The binder covered a patch on NADH-quinone oxidoreductase subunit F from the Terrabacteria group, possibly a single domain of that protein. The patch joined one face of a helix, a short strand and neighboring loops.

Target sequence: MDINVCIGSACHLKGSYDVIKEFQKLLKEYNLEDKITLKGAFCLNHCVEAVSTKIDNEKVISMTPEKVKPLLEEIAKEHKWNI

Starting nanobody (VHH), numbered sequentially along the chain: QVQLVESGGGLVQPGRSLRLSCAASGYIFDVIFEAWYRQAPGKQRELVASIMVNGDAAYADSVKGRFTISRDNGKNTVYLQMNSLKPEDTAVYYCNVNGTEYWGQGTQVTVSS

Folding the sequences together gives this model.
Amino acid sequence: MDINVCIGSACHLKGSYDVIKEFQKLLKEYNLEDKITLKGAFCLNHCVEAVSTKIDNEKVISMTPEKVKPLLEEIAKEHKWNI
Amino acid sequence: QVQLVESGGGLVQPGRSLRLSCAASGYIFDVIFEAWYRQAPGKQRELVASIMVNGDAAYADSVKGRFTISRDNGKNTVYLQMNSLKPEDTAVYYCNVNGTEYWGQGTQVTVSS
Repeated sequence: MDINVCIGSACHLKGSYDVIKEFQKLLKEYNLEDKITLKGAFCLNHCVEAVSTKIDNEKVISMTPEKVKPLLEEIAKEHKWNI
Repeated sequence: QVQLVESGGGLVQPGRSLRLSCAASGYIFDVIFEAWYRQAPGKQRELVASIMVNGDAAYADSVKGRFTISRDNGKNTVYLQMNSLKPEDTAVYYCNVNGTEYWGQGTQVTVSS
């Protein structure tokens, strides 16, 4: 599974760093590093509002550091991964 | 604060190659991603290539197959190998580390016949 965080120039680059850093922290804490790959992505049309993030080929969503934990917990529940 | 110094630009003919270097100094505690951006006169700065700390690289469609981003972890240096250069690649090239707001001066790349 790929999580693509936008780092394009139209995105909030400091926000992208903070989002990616939180993802890395929780992927390690939850033992999901073998299941989820973080990638930096080109802007996907939504960077003006917040950090754009895309999970595999699904729709683009807005991310903040605070939203990372609920997102990973939801993904783990859907895949029945123990965290 | 981090300081970024880009180098390796120049004036070249179409079809030639250049290798850009980005040296980072100052406080960079945890490198998460590194990237190259470019800005042509009258245009917005655009992402050209990125590399994540896990080694995953991505490229703008306009440069795929011609440009390669790489990192030398031992020297805290990131590179952009630019092959088969086109006039459309003419721009000031900037690197960035971890989304810092402190951009360097950039390095001019001019591709002209």

On the target, the helix presented L13, K14, Y17, I20, K21 and Q24, the strand L38, K39 and G40, and the loops I7, G8 and F42. The nanobody reached the helix mainly with CDR1 and CDR3, the strand with CDR2, and the loops largely with its framework. All structures and binding effects described here were computed, not measured. Each variant was built on the baseline, the best design up to that point.

The first edit was G99->L, at a CDR3 glycine that only grazed the target's L13 and K14. When it was modeled, the complex was severely destabilized. No reliable binding position emerged, so the leucine's contacts could not be read. A glycine so near the target may have left little room for a side chain.

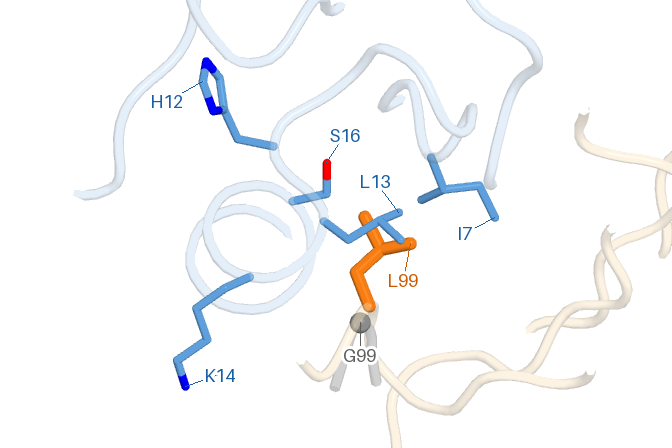
G99->L laid onto the earlier design's pose near target L13 and K14, with the old side chain gray, the new one orange and target residues blue. Here and below, any dashes link polar atoms that lie close in one sampled model; the discussion ignores those that don't recur across predictions.

S50->V changed a CDR2 serine in faint contact with target I7 and G40. Built into the baseline, it was predicted to preserve binding. Valine rested against I7, and the hydrogen bond from the binder's Y37 moved from the backbone of target I7 to that of G8. The small hydrophobic contact apparently added too little, and serine stayed.

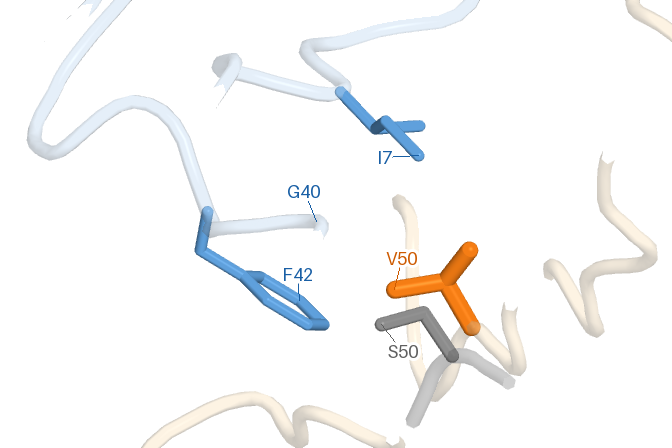
S50->V beside target I7, G40 and F42.

S50->Y replaced the same lightly engaged serine with an aromatic residue. The predicted outcome was a gain of affinity. Tyrosine lay against target I7, G40, A41 and F42 and hydrogen-bonded to the G40 backbone, although the binder's M52 lost touch with K39. The ring probably filled space that serine had left open, while providing a partner for the backbone. This variant became the baseline.

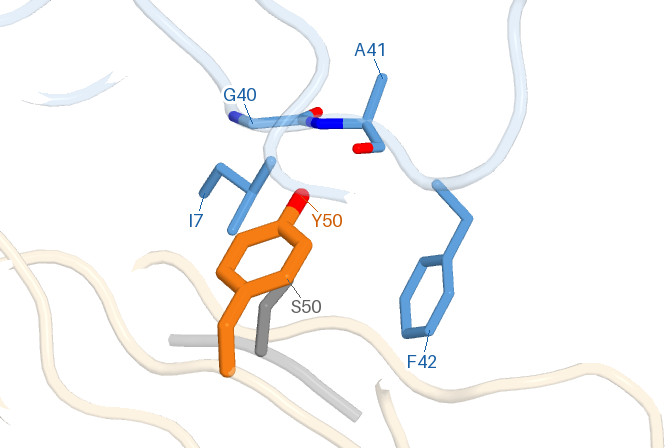
S50->Y with target I7, G40, A41 and F42.

I32->V shortened a CDR1 side chain that lay along the target helix at Y17, I20, K21 and Q24. In the model, the stability of the complex was essentially unaffected. Valine kept these contacts except K21, and the binder's N54 gained a hydrogen bond to the backbone of target L38. The missing methyl group seemed dispensable, but the edit was not carried forward.

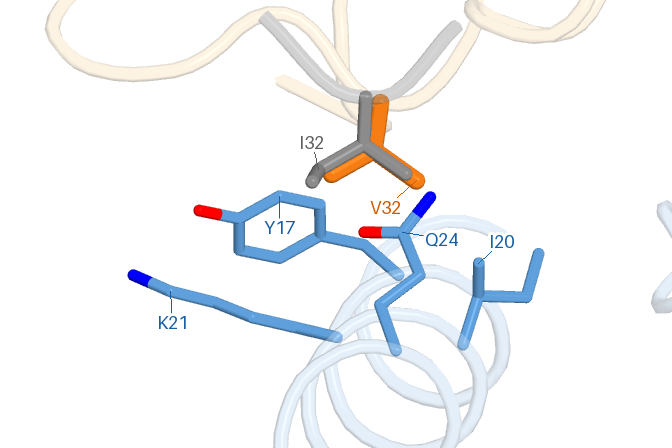
I32->V against target Y17, I20, K21 and Q24.

A57->R altered a CDR2 alanine that had no consistent contact with the target. The edit was predicted to tighten binding. Arginine made no lasting contact either, but elsewhere the binder's L47 reached target G8, M52 reached L38, and N54 hydrogen-bonded to the L38 backbone. Any benefit was probably indirect, perhaps through the way CDR2 sat against the strand. R57 joined Y50 in the baseline.

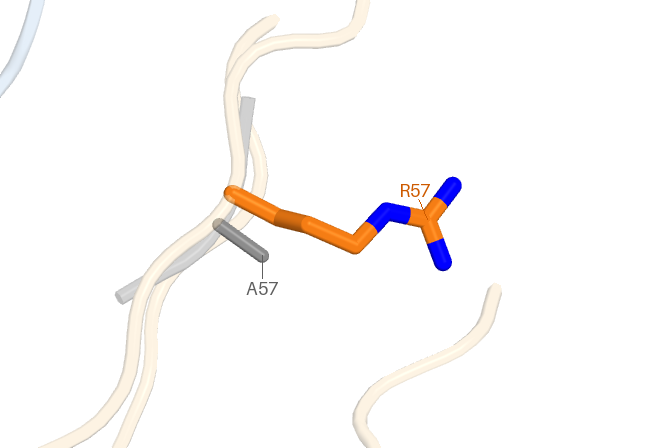
A57->R, with no target residue close enough to be drawn.

D56->S/G99->V combined edits in CDR2, where the aspartate leaned on target K39, and CDR3, where the glycine skimmed L13, K14 and Y17. The prediction was a large loss of affinity. Serine only brushed L38 and K39, while valine pressed against L13 and Y17. The binder's I32 and F33 both lost I20, and F33 also lost Y17. Removing a negative charge beside a lysine and crowding the helix could each have hurt, but their effects could not be separated.

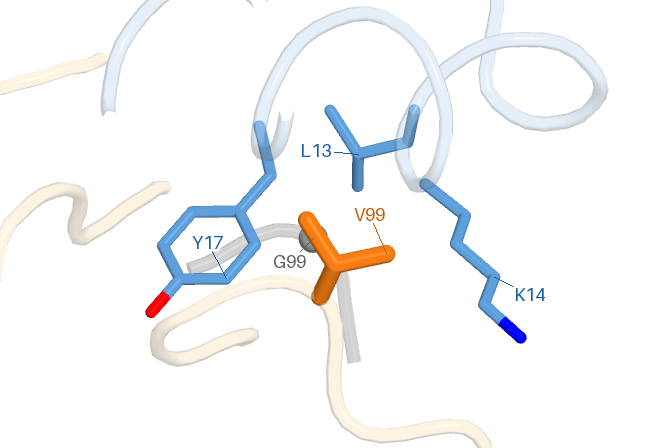
The G99->V edit of this pair, beside target L13, K14 and Y17.

G99->Q placed a polar side chain where glycine had sat close to target L13, K14 and Y17. The modeled complex was strongly destabilized. Glutamine hydrogen-bonded to the backbone of I7 and the binder's I32 gained Q24, but I32 lost I20, and binder residues F33 and N96 lost L13. Since a polar replacement fared as poorly as leucine, the likely trouble was bulk or the loss of glycine's backbone flexibility.

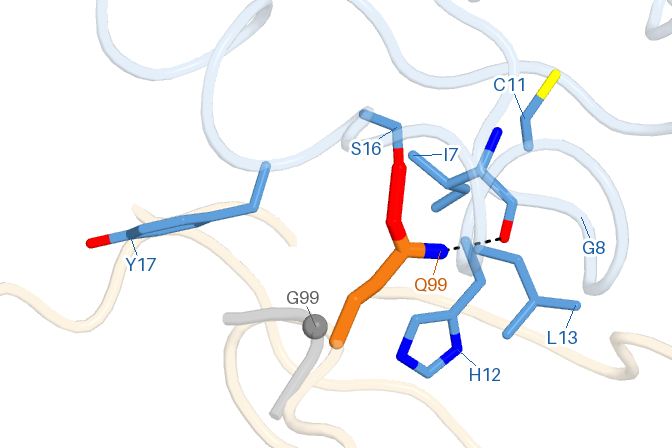
G99->Q among target I7, L13, S16 and Y17.

Y50->S restored the original serine in place of the tyrosine that touched target I7, G40 and F42. In the baseline, this edit was expected to loosen binding. Serine kept only faint contact with I7 and G40, without the backbone hydrogen bond. The tyrosine therefore still appeared to matter with R57 present, and it was retained.

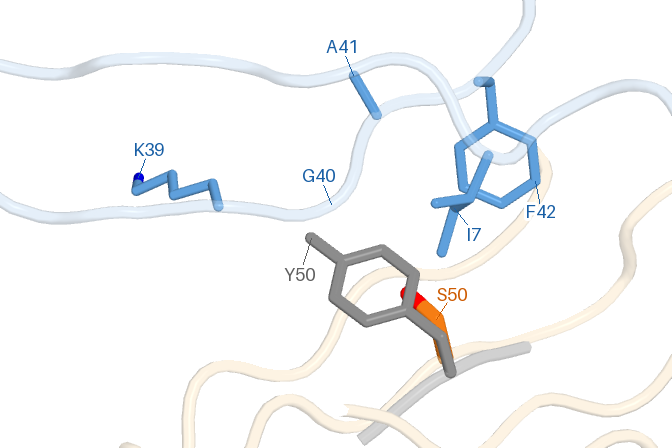
Y50->S near target I7, G40 and F42.

N98->Q lengthened a CDR3 amide side chain that rested on target Y17. The computed outcome was a loss of affinity. Glutamine still touched Y17 and no other contact changed, so the contacts did not explain the result. The shorter asparagine stayed.

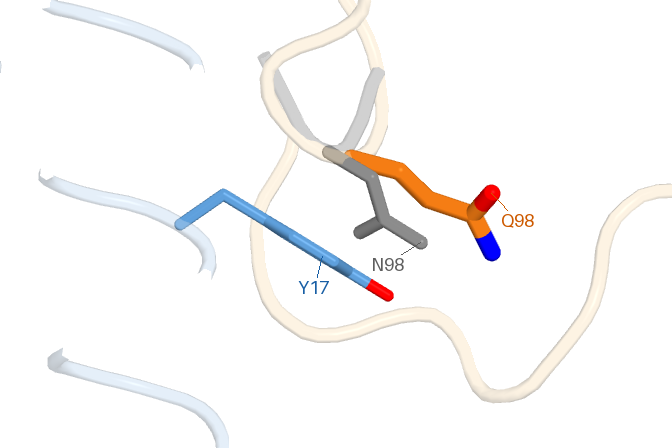
N98->Q beside target Y17.

F33->H changed a CDR1 phenylalanine set among target I7, L13, Y17 and I20. When this was modeled, the complex became far less stable. Histidine held on to I7 and Y17 but not L13 or I20. The binder's Y50 gained A41, while M52 lost L38 and N96 lost L13. A polar ring was probably a poor match for such hydrophobic surroundings.

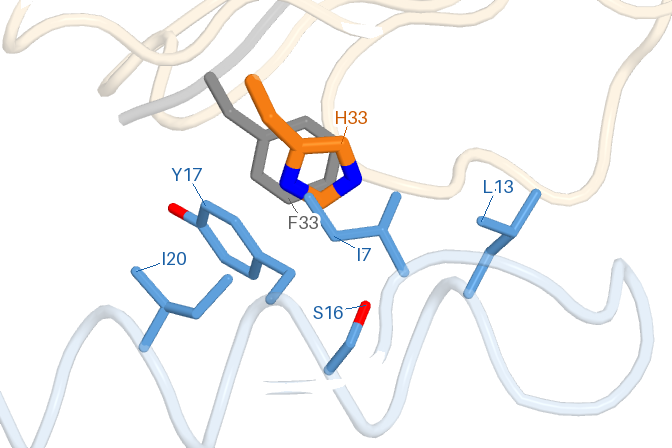
F33->H among target I7, L13, Y17 and I20.

G99->L was then tried on the baseline carrying Y50 and R57, where the glycine lightly touched target L13, K14 and Y17. It was predicted to weaken binding greatly. Leucine lodged against L13, S16 and Y17, and the binder's I32 gained Q24, but F33 lost L13, Y17 and I20. The added side chain seemed to displace its neighbor from the helix, an example of new contacts costing more than they bring.

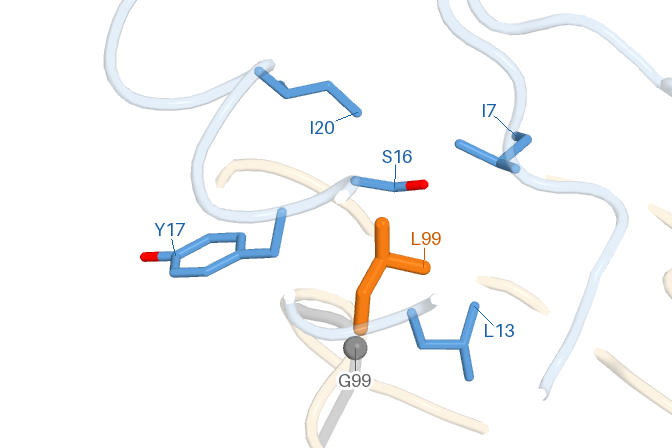
G99->L against target L13, S16 and Y17.

Y50->L put an aliphatic side chain in place of the ring that covered target I7, G40 and F42. Predicted affinity fell. Leucine touched the same residues but made no hydrogen bond to G40. The binder's Y37 switched its hydrogen bond from I7 to G8, L47 lost G8, and M52 lost L38. Hydrophobic contact alone apparently could not replace tyrosine's shape and hydrogen bonding.

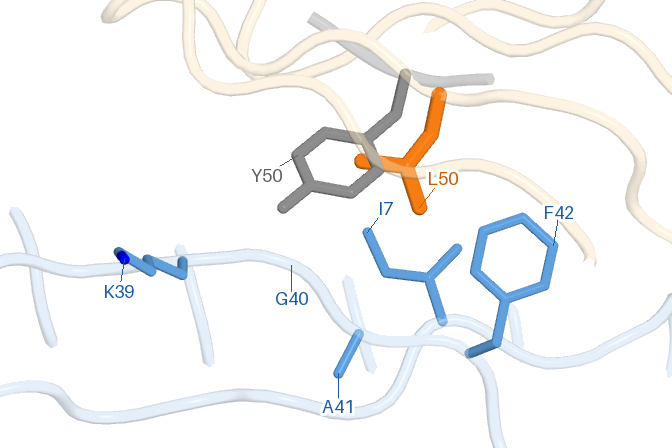
Y50->L with target I7, G40 and F42.

N54->Y replaced the CDR2 asparagine that hydrogen-bonded to the backbone of target L38. The complex was destabilized in the model. Tyrosine made only glancing contact with Q24, the hydrogen bond disappeared, and the binder's M52 lost L38. A compact polar residue probably suited this strand better than a large ring, and asparagine was kept.

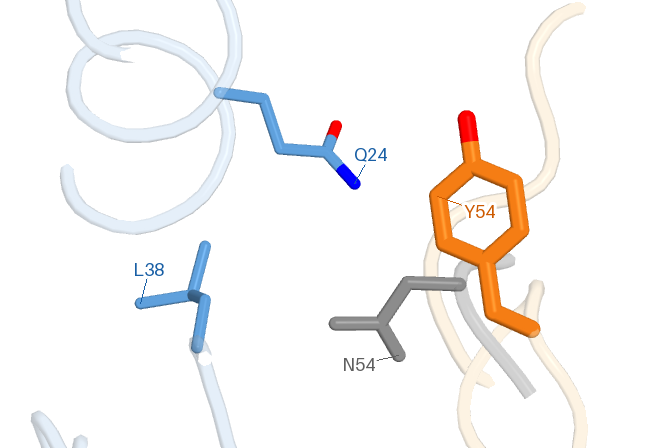
N54->Y near target Q24 and L38.

Y50->S/M52->I altered both the tyrosine over target I7, G40 and F42 and the CDR2 methionine touching I20, L38 and K39. Together, the edits were predicted to leave binding about the same. Serine just reached I7, and isoleucine kept L38 and K39. The binder's V53 gained Q24, while F33 lost I20 and N96 lost L13. Because Y50->S alone had been unfavorable, isoleucine may have compensated, although the contacts did not show how. Neither edit was adopted.

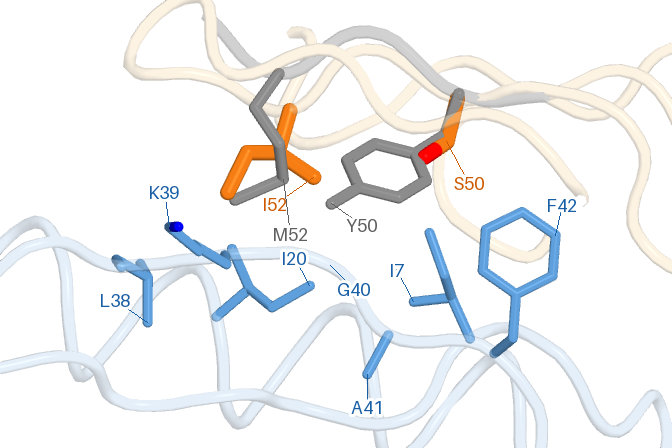
Y50->S/M52->I with target I7, I20, L38, K39, G40 and F42.

Y59->N removed a CDR2 ring that was only marginally in contact with target F42. No real change in affinity was predicted. Asparagine was similarly peripheral, and the binder's F33 lost its contact with I7. The ring at position 59 seemed to contribute little, and the baseline stood.

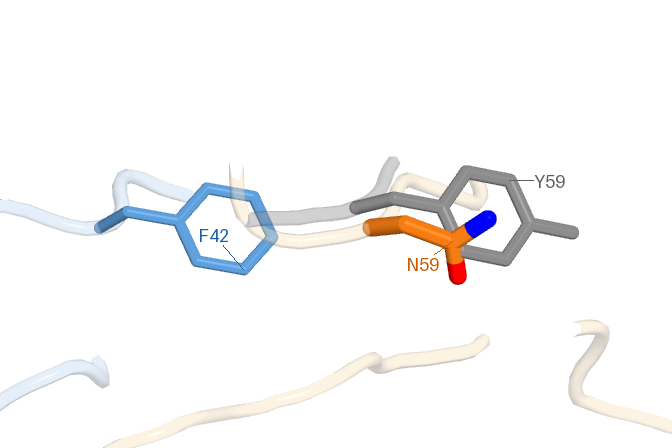
Y59->N near target F42.

F33->L/Y59->R changed the phenylalanine among target I7, L13, Y17 and I20, along with the tyrosine at the fringe of F42. When the pair was modeled, the complex was stabilized. Leucine touched only I7, arginine remained at the edge of F42, and the binder's I32 lost I20. This thinner set of contacts did not explain the gain, and neither edit was tested alone. Both entered the baseline.

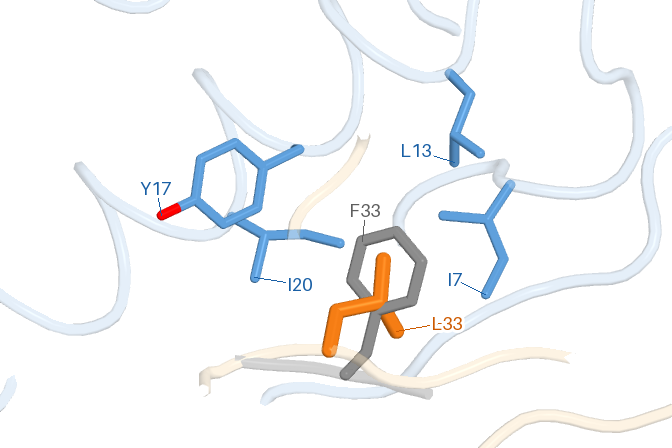
The F33->L edit of this pair, with target I7, L13, Y17 and I20.

L33->K introduced a charge where leucine rested against target I7. It was predicted to impair binding severely. The variant could not be placed on the target with any confidence. As with histidine, the likely difficulty was a polar group in a hydrophobic site, so leucine stayed.

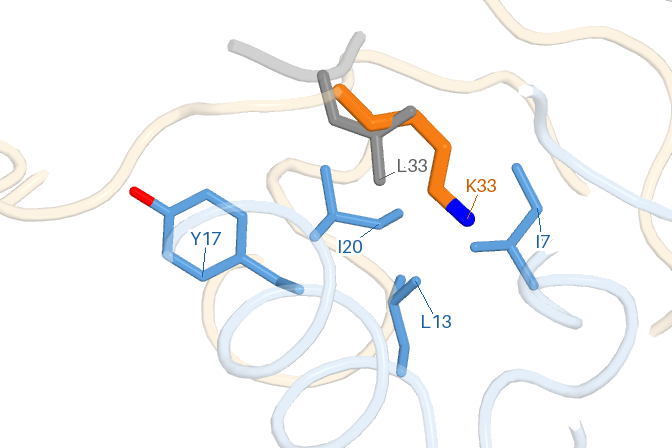
L33->K laid onto the earlier design's pose near target I7, L13, Y17 and I20.

The best design overall carried F33->L/S50->Y/A57->R/Y59->R. It was predicted to bind far better than the starting nanobody, although its modeled interface was only moderately certain.

Final sequence: QVQLVESGGGLVQPGRSLRLSCAASGYIFDVILEAWYRQAPGKQRELVAYIMVNGDRARADSVKGRFTISRDNGKNTVYLQMNSLKPEDTAVYYCNVNGTEYWGQGTQVTVSS

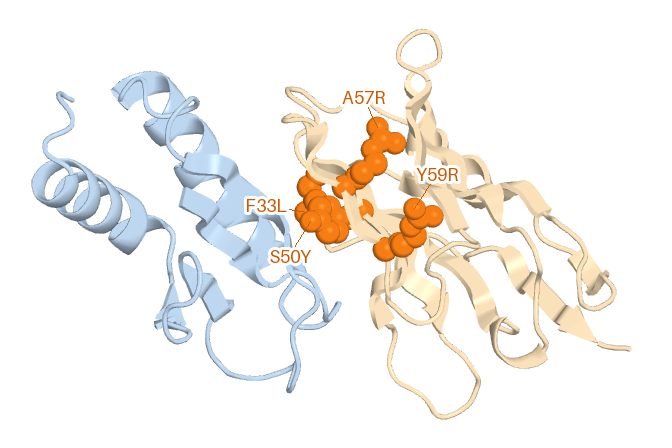
The final complex, with the target pale blue, the binder pale orange and the side chains that differ from the start as orange spheres.

Along the target's strand and loops, the predictions favored a binder that combined hydrophobic cover with hydrogen bonds to the backbone. Tyrosine at binder position 50 did both, spanning target I7 and F42 and bonding to G40. Asparagine at 54 bonded to L38, and the aspartate at 56 lay by K39, though it was never edited alone. The unedited Y37, L47, A58, A60 and W103 supplied further contact around target I7, L13 and F42.

Toward the helix, the predictions favored isoleucine or valine at binder position 32, a hydrophobic residue such as leucine or phenylalanine at 33, asparagine at 98 against target Y17, and glycine at 99. Arginine at 57 helped without steady contact of its own, while position 59 accepted varied side chains. The changes to avoid were a polar or charged residue at 33, a bulky ring at 54, a longer amide at 98, serine or leucine as a lone replacement for Y50, and added bulk at 99, where every variant tried was predicted to bind far more weakly.